A surface rich in carboxylates poses a chemical problem for any binder, because each charged group it covers gives up water and needs a polar partner in return. The site considered here, on a SelT/SelW/SelH family protein from Chloroflexota, mixes such groups with arginines and hydrophobic side chains across a loop and its neighbouring helices. The binder is an antibody Fv. All structures and binding outcomes described here are computed rather than measured.

Target sequence: MQNGTIDIELIYCAPCGYQDRALELVQEVIRIRELEYHIRSFRLVPGSKGIFDVLVNGEKVFSKHDAGRHAEPGECLSLIDSKVKALVGQSTTPA

Starting design: VH: QVQLLQSGAELVRPGASVTLSCKASGYNIANYFTHWVKQTPVRGLDWIGAFLLKTNFTASNQKVKGRAILTADKSSSTAYMELRSLTSEDSAVYYCTRYDDKTESYVWGTGTTVTVSS VL: DVLMTQTPLSLPVSLGGQASISCRSSQSFYYFFFSNYLEWYLQKPGQSPKLLIYKASNRASGVPDRFSGSGSGTDFTLKISRVETEDLGVYYCFQRYVLHNTFGGGTKLEIK

Binder residues are marked HC (heavy chain) or LC (light chain), and unmarked residues belong to the target. Numbering is sequential along each chain.

In the starting design, HC Tyr32 and HC Asp101 lie against Arg69, while HC Phe33, HC His35 and HC Tyr99 gather around Glu72. The first light-chain binding loop faces the helix bearing Glu24, Glu28 and Arg31, and the third meets Pro73, Leu77 and Ser78.

## Variant 1

In the computational screen, HC Asp101→Glu is predicted to weaken binding. The aspartate rests against Arg69 and hydrogen-bonds to the His70 backbone, whereas glutamate only grazes both residues. Since the charge is conserved, the extra methylene probably carries the carboxylate out of position. The starting design remains the running best.

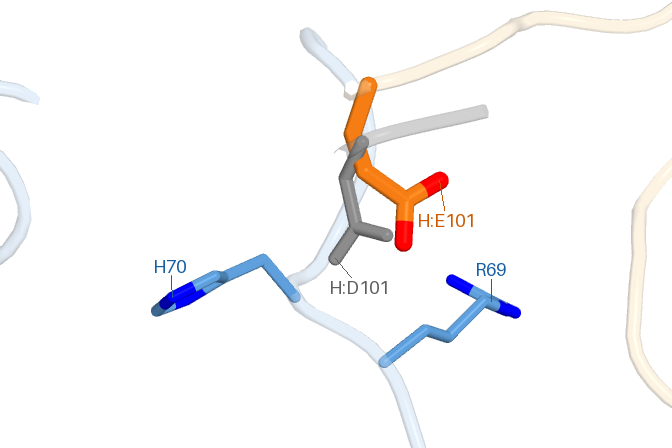
HC Asp101→Glu beside Arg69 and His70, with the old side chain gray, the new one orange and target residues blue. In every panel, a dashed line is a polar contact in that particular model; a bond that most other predictions lack is treated as absent in the text.

## Variant 2

LC Asn36→Met/LC Tyr37→Ile/LC Tyr97→Leu is expected to render the binder less potent at binding the target. LC Asn36 and LC Tyr37 both hydrogen-bond to Glu24; methionine still touches this residue but offers no donor. Isoleucine and leucine make no lasting contact, giving up the tyrosines' packing on Pro73 and Leu77, respectively. Depriving Glu24 of polar partners is a plausible cost, although the three effects cannot be separated.

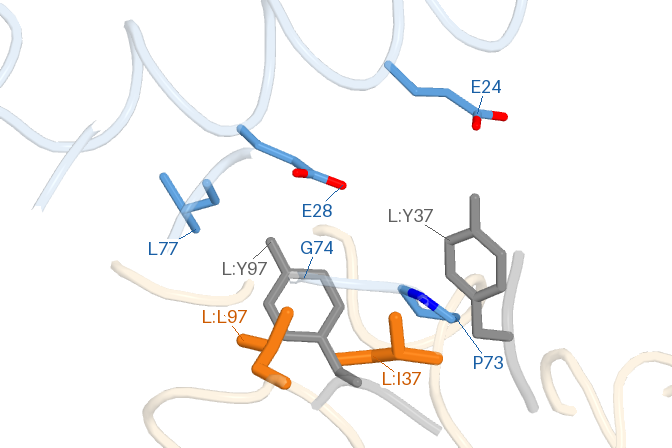
LC Tyr37→Ile and LC Tyr97→Leu, with Glu24, Glu28, Pro73 and Leu77.

## Variant 3

Relative to the running best, HC Asn31→Glu/LC Asn36→Gly/LC Tyr97→Phe is predicted to bind worse. HC residue 31 keeps its hydrogen bond to Arg69, which uses the binder's backbone. Glycine forfeits the bond to Glu24, phenylalanine scarcely reaches Leu77, and the binder shifts. The light-chain losses offer a likely, though unproven, explanation.

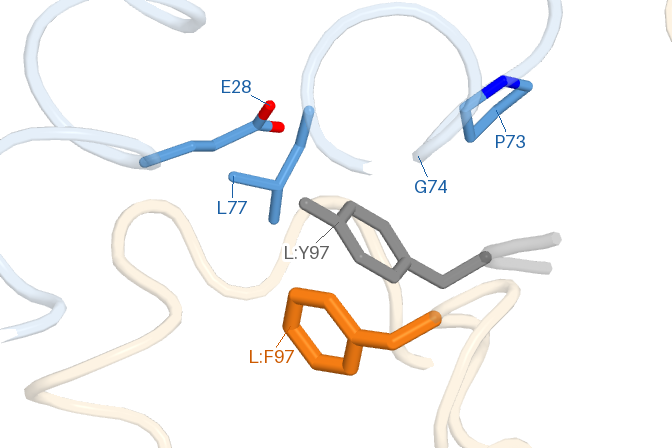
LC Tyr97→Phe, with Glu28, Pro73, Gly74 and Leu77.

## Variant 4

The LC Val98→Leu variant should, by prediction, bind more tightly than the running best. Valine only brushes Gly74, whereas leucine packs against Gly74 and Glu75, and its backbone hydrogen-bonds to that of Pro73. Greater reach, with branching farther from the main chain, may let the two loops settle together. The mutation is carried forward.

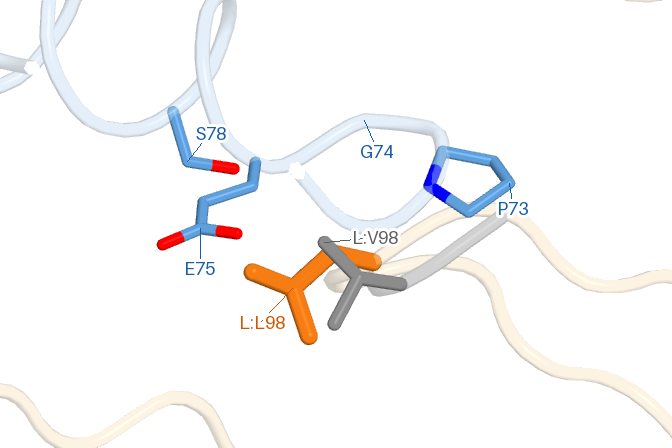
LC Val98→Leu, with Pro73, Gly74, Glu75 and Ser78.

## Variant 5

Against the target, the LC Tyr97→Asp variant is computed to perform worse than the running best. With LC Leu98 in place, the tyrosine hydrogen-bonds to Glu28 and lies against Glu28, Pro73, Gly74 and Leu77. Aspartate sustains none of these contacts. It is probably too short, and its charge is ill suited to the neighbourhood of Glu28.

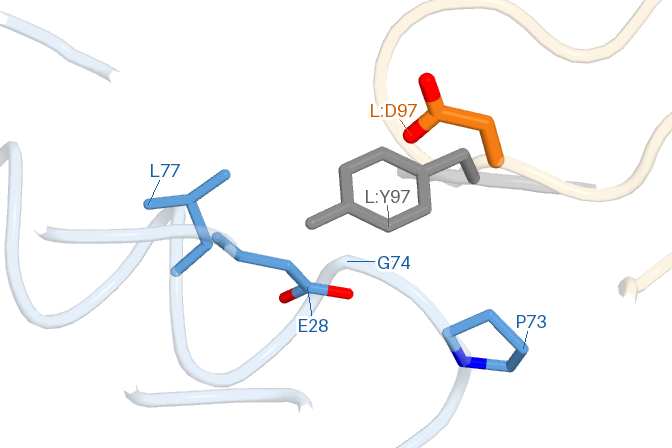
LC Tyr97→Asp, with Glu28, Pro73, Gly74 and Leu77.

## Variant 6

For HC Asn31→Arg/HC Leu52→Phe/LC Tyr97→Val, predicted binding deteriorates sharply. The backbone bond from HC residue 31 to Arg69 again survives, and HC residue 52 remains marginal, but valine loses all the tyrosine's contacts. The binder moves, and LC Leu98 releases the stretch from Pro73 to Glu75. New contacts, including a hydrogen bond from LC Tyr37 to Glu28, apparently cannot compensate.

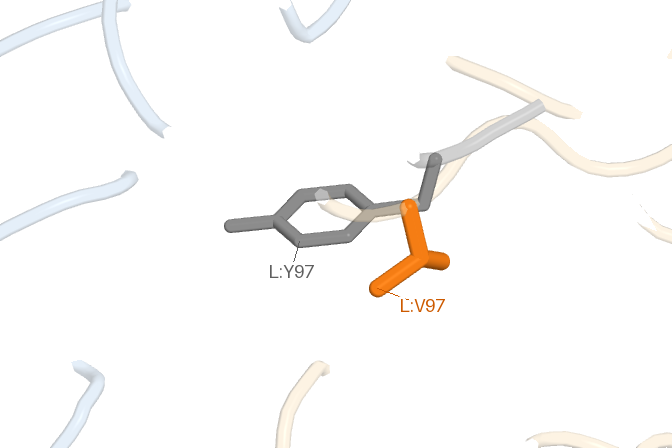
LC Tyr97→Val, with the old binder laid onto the new pose and no target residue close enough to draw.

## Variant 7

HC Leu52→Lys is predicted to weaken binding greatly. Leucine sits lightly against Arg69 and Glu75; lysine forms a salt bridge with Glu75 but brings its positive charge close to Arg69. The binder repositions, gaining contacts with Ala67 and Ser82 while LC Tyr97 loses Glu28 and Pro73. Repulsion and displacement probably outweigh the salt bridge, so even on an acidic surface an added cation must suit all its neighbours.

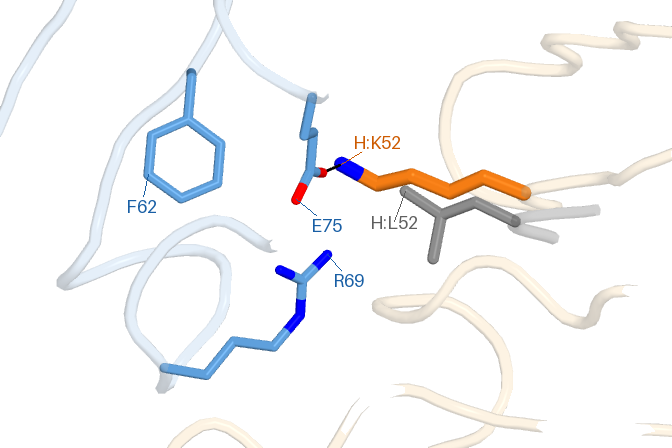
HC Leu52→Lys, with Phe62, Arg69 and Glu75.

## Variant 8

HC Phe33→Ala/LC Phe34→Ile/LC Leu98→Tyr renders the binder less potent in the model. Alanine removes the ring that covers Glu72 and Glu75, and isoleucine loses the contact with Arg31. LC Tyr98 reaches Glu72 and Glu75 but lacks leucine's backbone bond to Pro73. The altered pose adds a salt bridge from LC Lys55 to Glu24, yet draws LC Tyr97 off Glu28 and Pro73. The accumulated losses probably dominate.

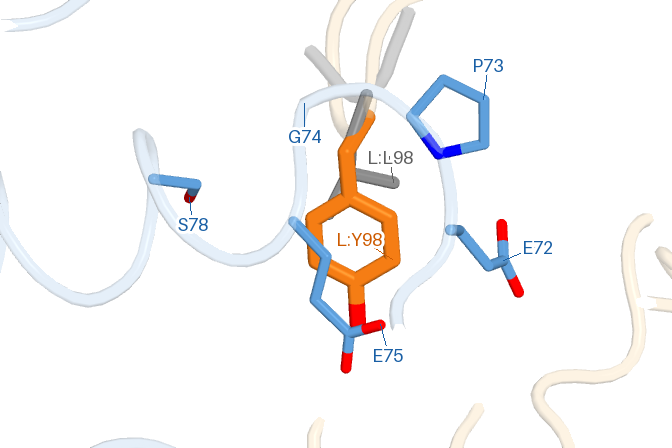
LC Leu98→Tyr, with Glu72, Pro73, Gly74 and Glu75.

## Variant 9

Relative to the running best, HC Phe33→Asp/LC Phe34→Met/LC Tyr97→Phe is expected to bind far worse. The variant cannot be placed reliably on the target, so its contacts cannot explain the result. One chemical possibility is that a carboxylate at HC position 33 repels Glu72 and Glu75, which previously lay against the ring.

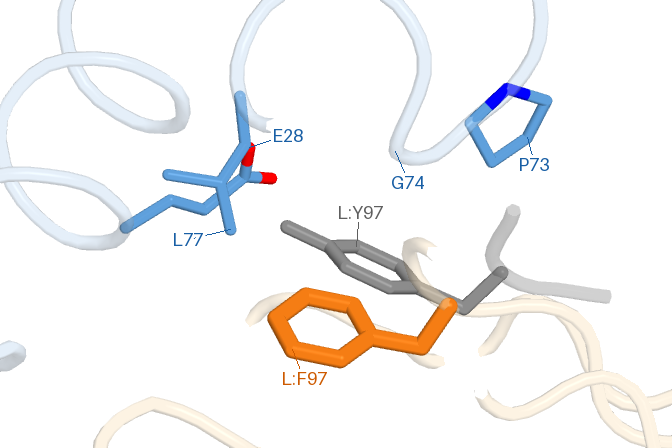
LC Tyr97→Phe, with the variant laid onto the earlier design's pose beside Glu28, Pro73, Gly74 and Leu77.

## Variant 10

The HC Thr55→Tyr/HC Phe57→Tyr/LC Asn101→Arg variant is predicted to bind more tightly than the running best. Where asparagine has no stable contact, LC Arg101 forms a salt bridge with Glu72 and a hydrogen bond to the Pro73 backbone. HC Tyr55, unlike threonine, skims a patch including Val61, Phe62 and Ala67, and the ring at HC position 57 moves from Ser78 to Leu79. Arginine's length and multiple donors seem well suited to pairing a carboxylate with a carbonyl, but the gain belongs to the three mutations jointly, and all are carried forward.

The pose also changes. LC Tyr37 leaves Pro73 and takes over the Glu28 hydrogen bond from LC Tyr97, while HC Tyr99 gains contact with Pro73.

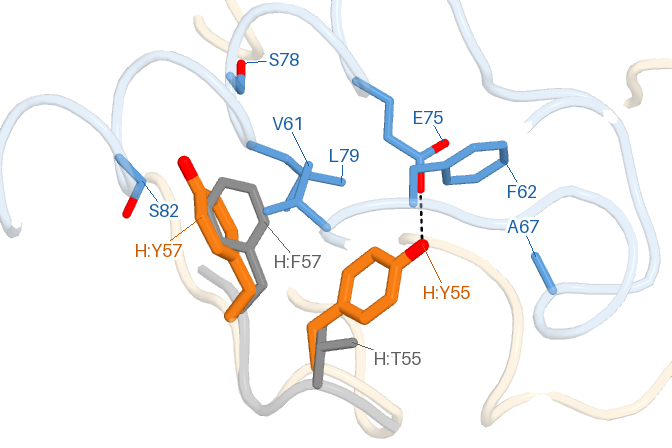
HC Thr55→Tyr and HC Phe57→Tyr, with Val61, Phe62, Ala67, Ser78 and Leu79.

## Variant 11

The LC Phe29→Trp/LC Tyr97→Val/LC Leu98→Phe variant is computed to perform on par with the running best and is not retained. Neither side chain at LC position 29 engages the target. LC Tyr97 now touches only Ile32, a contact that valine loses. LC Phe98 picks up Ile32 while keeping leucine's current partners, Leu77, Ser78 and Asp81, although LC Arg96 loses its salt bridge to Glu28. The tyrosine's reduced role in this pose, perhaps with compensation from its neighbour, may explain why its removal is now tolerated.

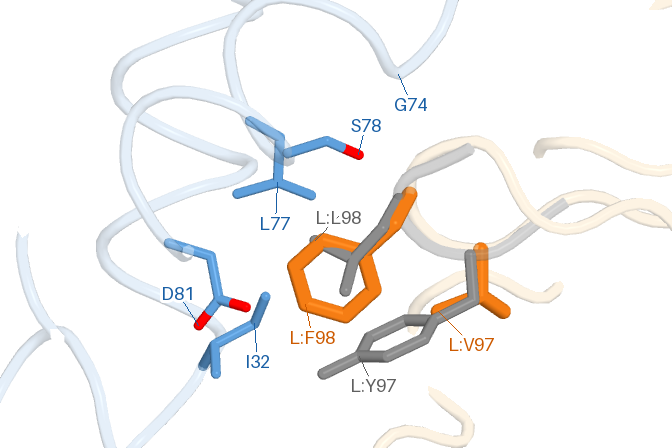
LC Tyr97→Val and LC Leu98→Phe, with Ile32, Leu77, Ser78 and Asp81.

## Variant 12

For HC Tyr55→Phe/HC Tyr99→Asn/LC Tyr37→Gln, modelled binding deteriorates severely. LC Gln37 touches Pro73 but abandons the hydrogen bonds to Glu24 and Glu28. HC Asn99 keeps Glu72 but loses Pro73, and HC Phe55 grazes only Val61. As the binder shifts, HC Asp101 also stops packing against Arg69 and His70. The smaller amides probably cannot span the distances that the tyrosines cover, though no single mutation can be blamed.

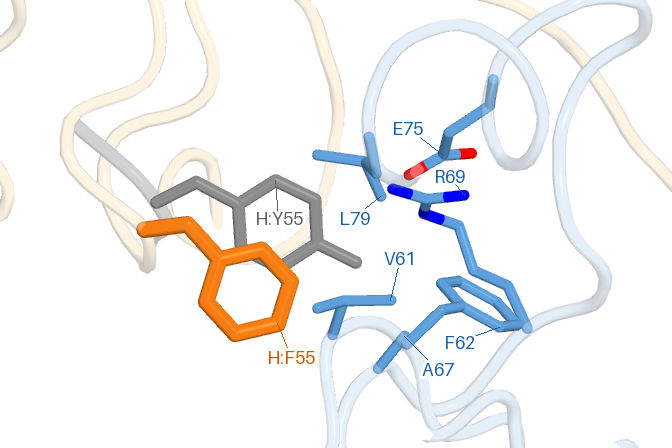
HC Tyr55→Phe, with Val61, Phe62, Ala67, Arg69, Glu75 and Leu79.

## Variant 13

LC Phe32→Tyr is predicted to leave binding essentially unchanged. In the running best, the phenylalanine makes only glancing contact with Arg31, and tyrosine has no persistent partner. Little seems to be at stake at this edge of the interface, and the phenylalanine is kept.

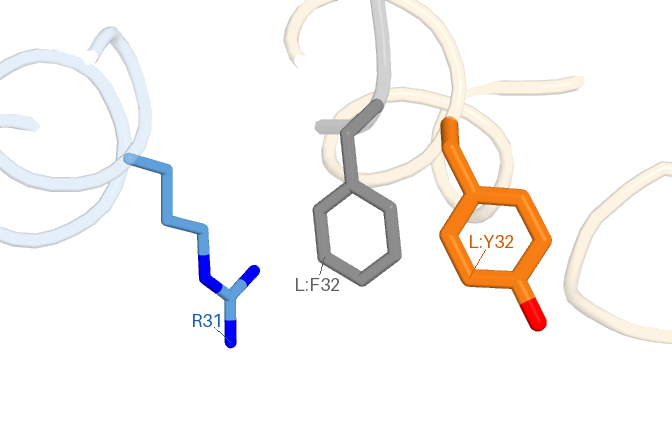
LC Phe32→Tyr beside Arg31.

## Variant 14

HC Asp101→Glu, now made in the current running best, is expected to render the binder less potent. Glutamate retains the packing against Arg69 and His70 but loses the hydrogen bond to the His70 backbone, and LC Leu99 comes away from Glu72 and Glu75. The same bond disappears in variant 1, which supports the inference that it depends on aspartate's shorter reach.

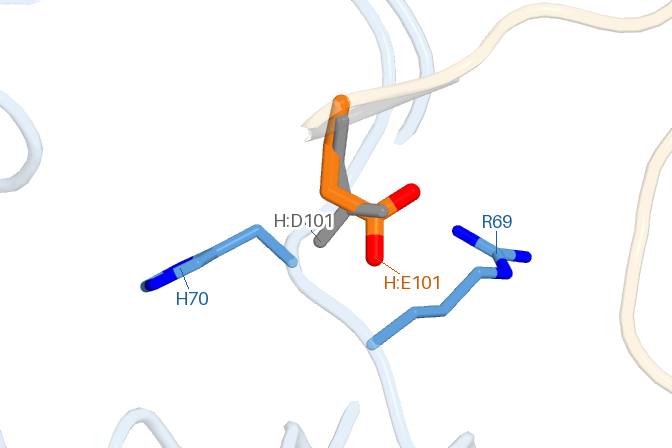
HC Asp101→Glu, with Arg69 and His70.

## Variant 15

Relative to the running best, HC Tyr55→Phe alone is predicted to bind worse. Without the hydroxyl, the light contacts with Val61, Phe62, Ala67, Glu75 and Leu79 lapse. Farther away, LC Phe33 loses Arg31, and LC Leu99 loses Glu72 and Gly74. The tyrosine's own faint contacts hardly explain the result, but it may help to seat the whole Fv.

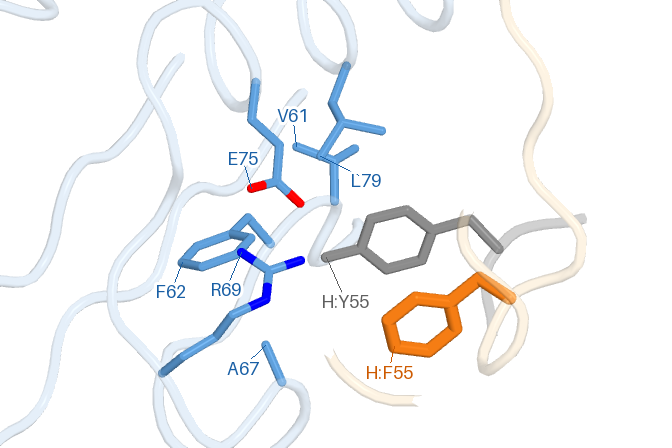
HC Tyr55→Phe, with Val61, Phe62, Ala67, Glu75 and Leu79.

## Variant 16

The HC Tyr99→Ile/LC Tyr97→Trp/LC Leu98→Phe variant should, in the model, bind far less tightly than the running best. Isoleucine keeps Glu72 but loses Pro73, tryptophan exchanges Ile32 for a backbone hydrogen bond with Gly74, and phenylalanine holds only Leu77. In the rearranged complex, LC Phe34 gains Asp20 and Glu24, while HC Asp101 loses both Arg69 and His70. Because variant 11 tolerates LC Phe98, the other two mutations, or the combination, are the likelier cause.

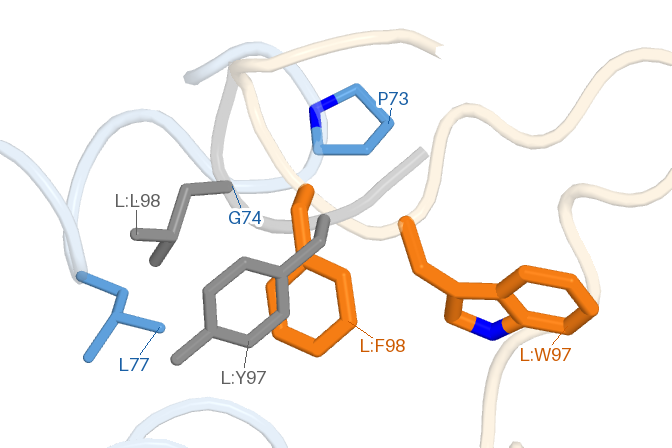
LC Tyr97→Trp and LC Leu98→Phe near Pro73, Gly74 and Leu77, with the old binder laid onto the new pose.

## What the target asks of a binder

The best design overall is variant 10, which carries HC Thr55→Tyr/HC Phe57→Tyr/LC Val98→Leu/LC Asn101→Arg. It is predicted to bind better than the starting design, and its interface is modelled with confidence.

Final design: VH: QVQLLQSGAELVRPGASVTLSCKASGYNIANYFTHWVKQTPVRGLDWIGAFLLKYNYTASNQKVKGRAILTADKSSSTAYMELRSLTSEDSAVYYCTRYDDKTESYVWGTGTTVTVSS VL: DVLMTQTPLSLPVSLGGQASISCRSSQSFYYFFFSNYLEWYLQKPGQSPKLLIYKASNRASGVPDRFSGSGSGTDFTLKISRVETEDLGVYYCFQRYLLHRTFGGGTKLEIK

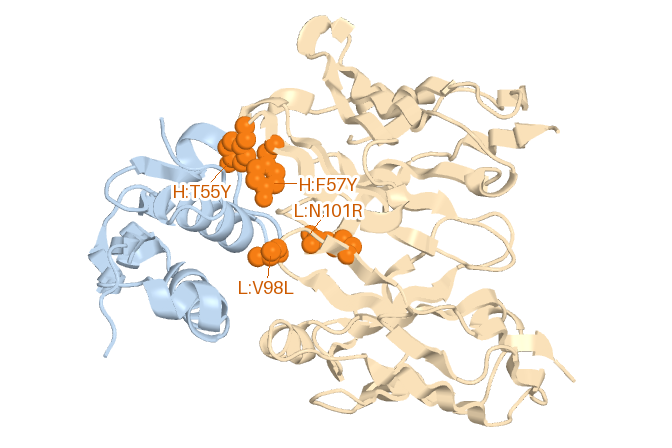
The final complex, with the target pale blue, the binder pale orange and side chains that differ from the start as orange spheres.

The predictions favor a binder that follows the loop from Arg69 to Gly74 closely. This calls for a short carboxylate at HC 101 to meet the His70 backbone, and aromatic rings at HC 33 and HC 99 around Glu72, whose polar partners are HC His35 and LC Arg101. On the neighbouring helix, LC Tyr37 donates to Glu24 and Glu28, and LC Arg96 pairs with the latter. Leucine is preferred to valine at LC 98 and tyrosine to phenylalanine at HC 55, while HC Tyr57 covers Leu79. Of these preferences, those at HC 55, HC 101 and LC 98 rest on single mutations; the others are inferred from combined mutations or modelled contacts.

The predictions disfavor lengthening HC Asp101, placing lysine at HC 52 beside Arg69, and combinations that replace well-engaged aromatic rings with smaller or acidic side chains. Latitude appears where contact is sparse, as at LC 29 and LC 32, and it can depend on the pose: LC Tyr97 is best preserved while it bridges Glu28 and the loop, but seems replaceable once other residues take over that role.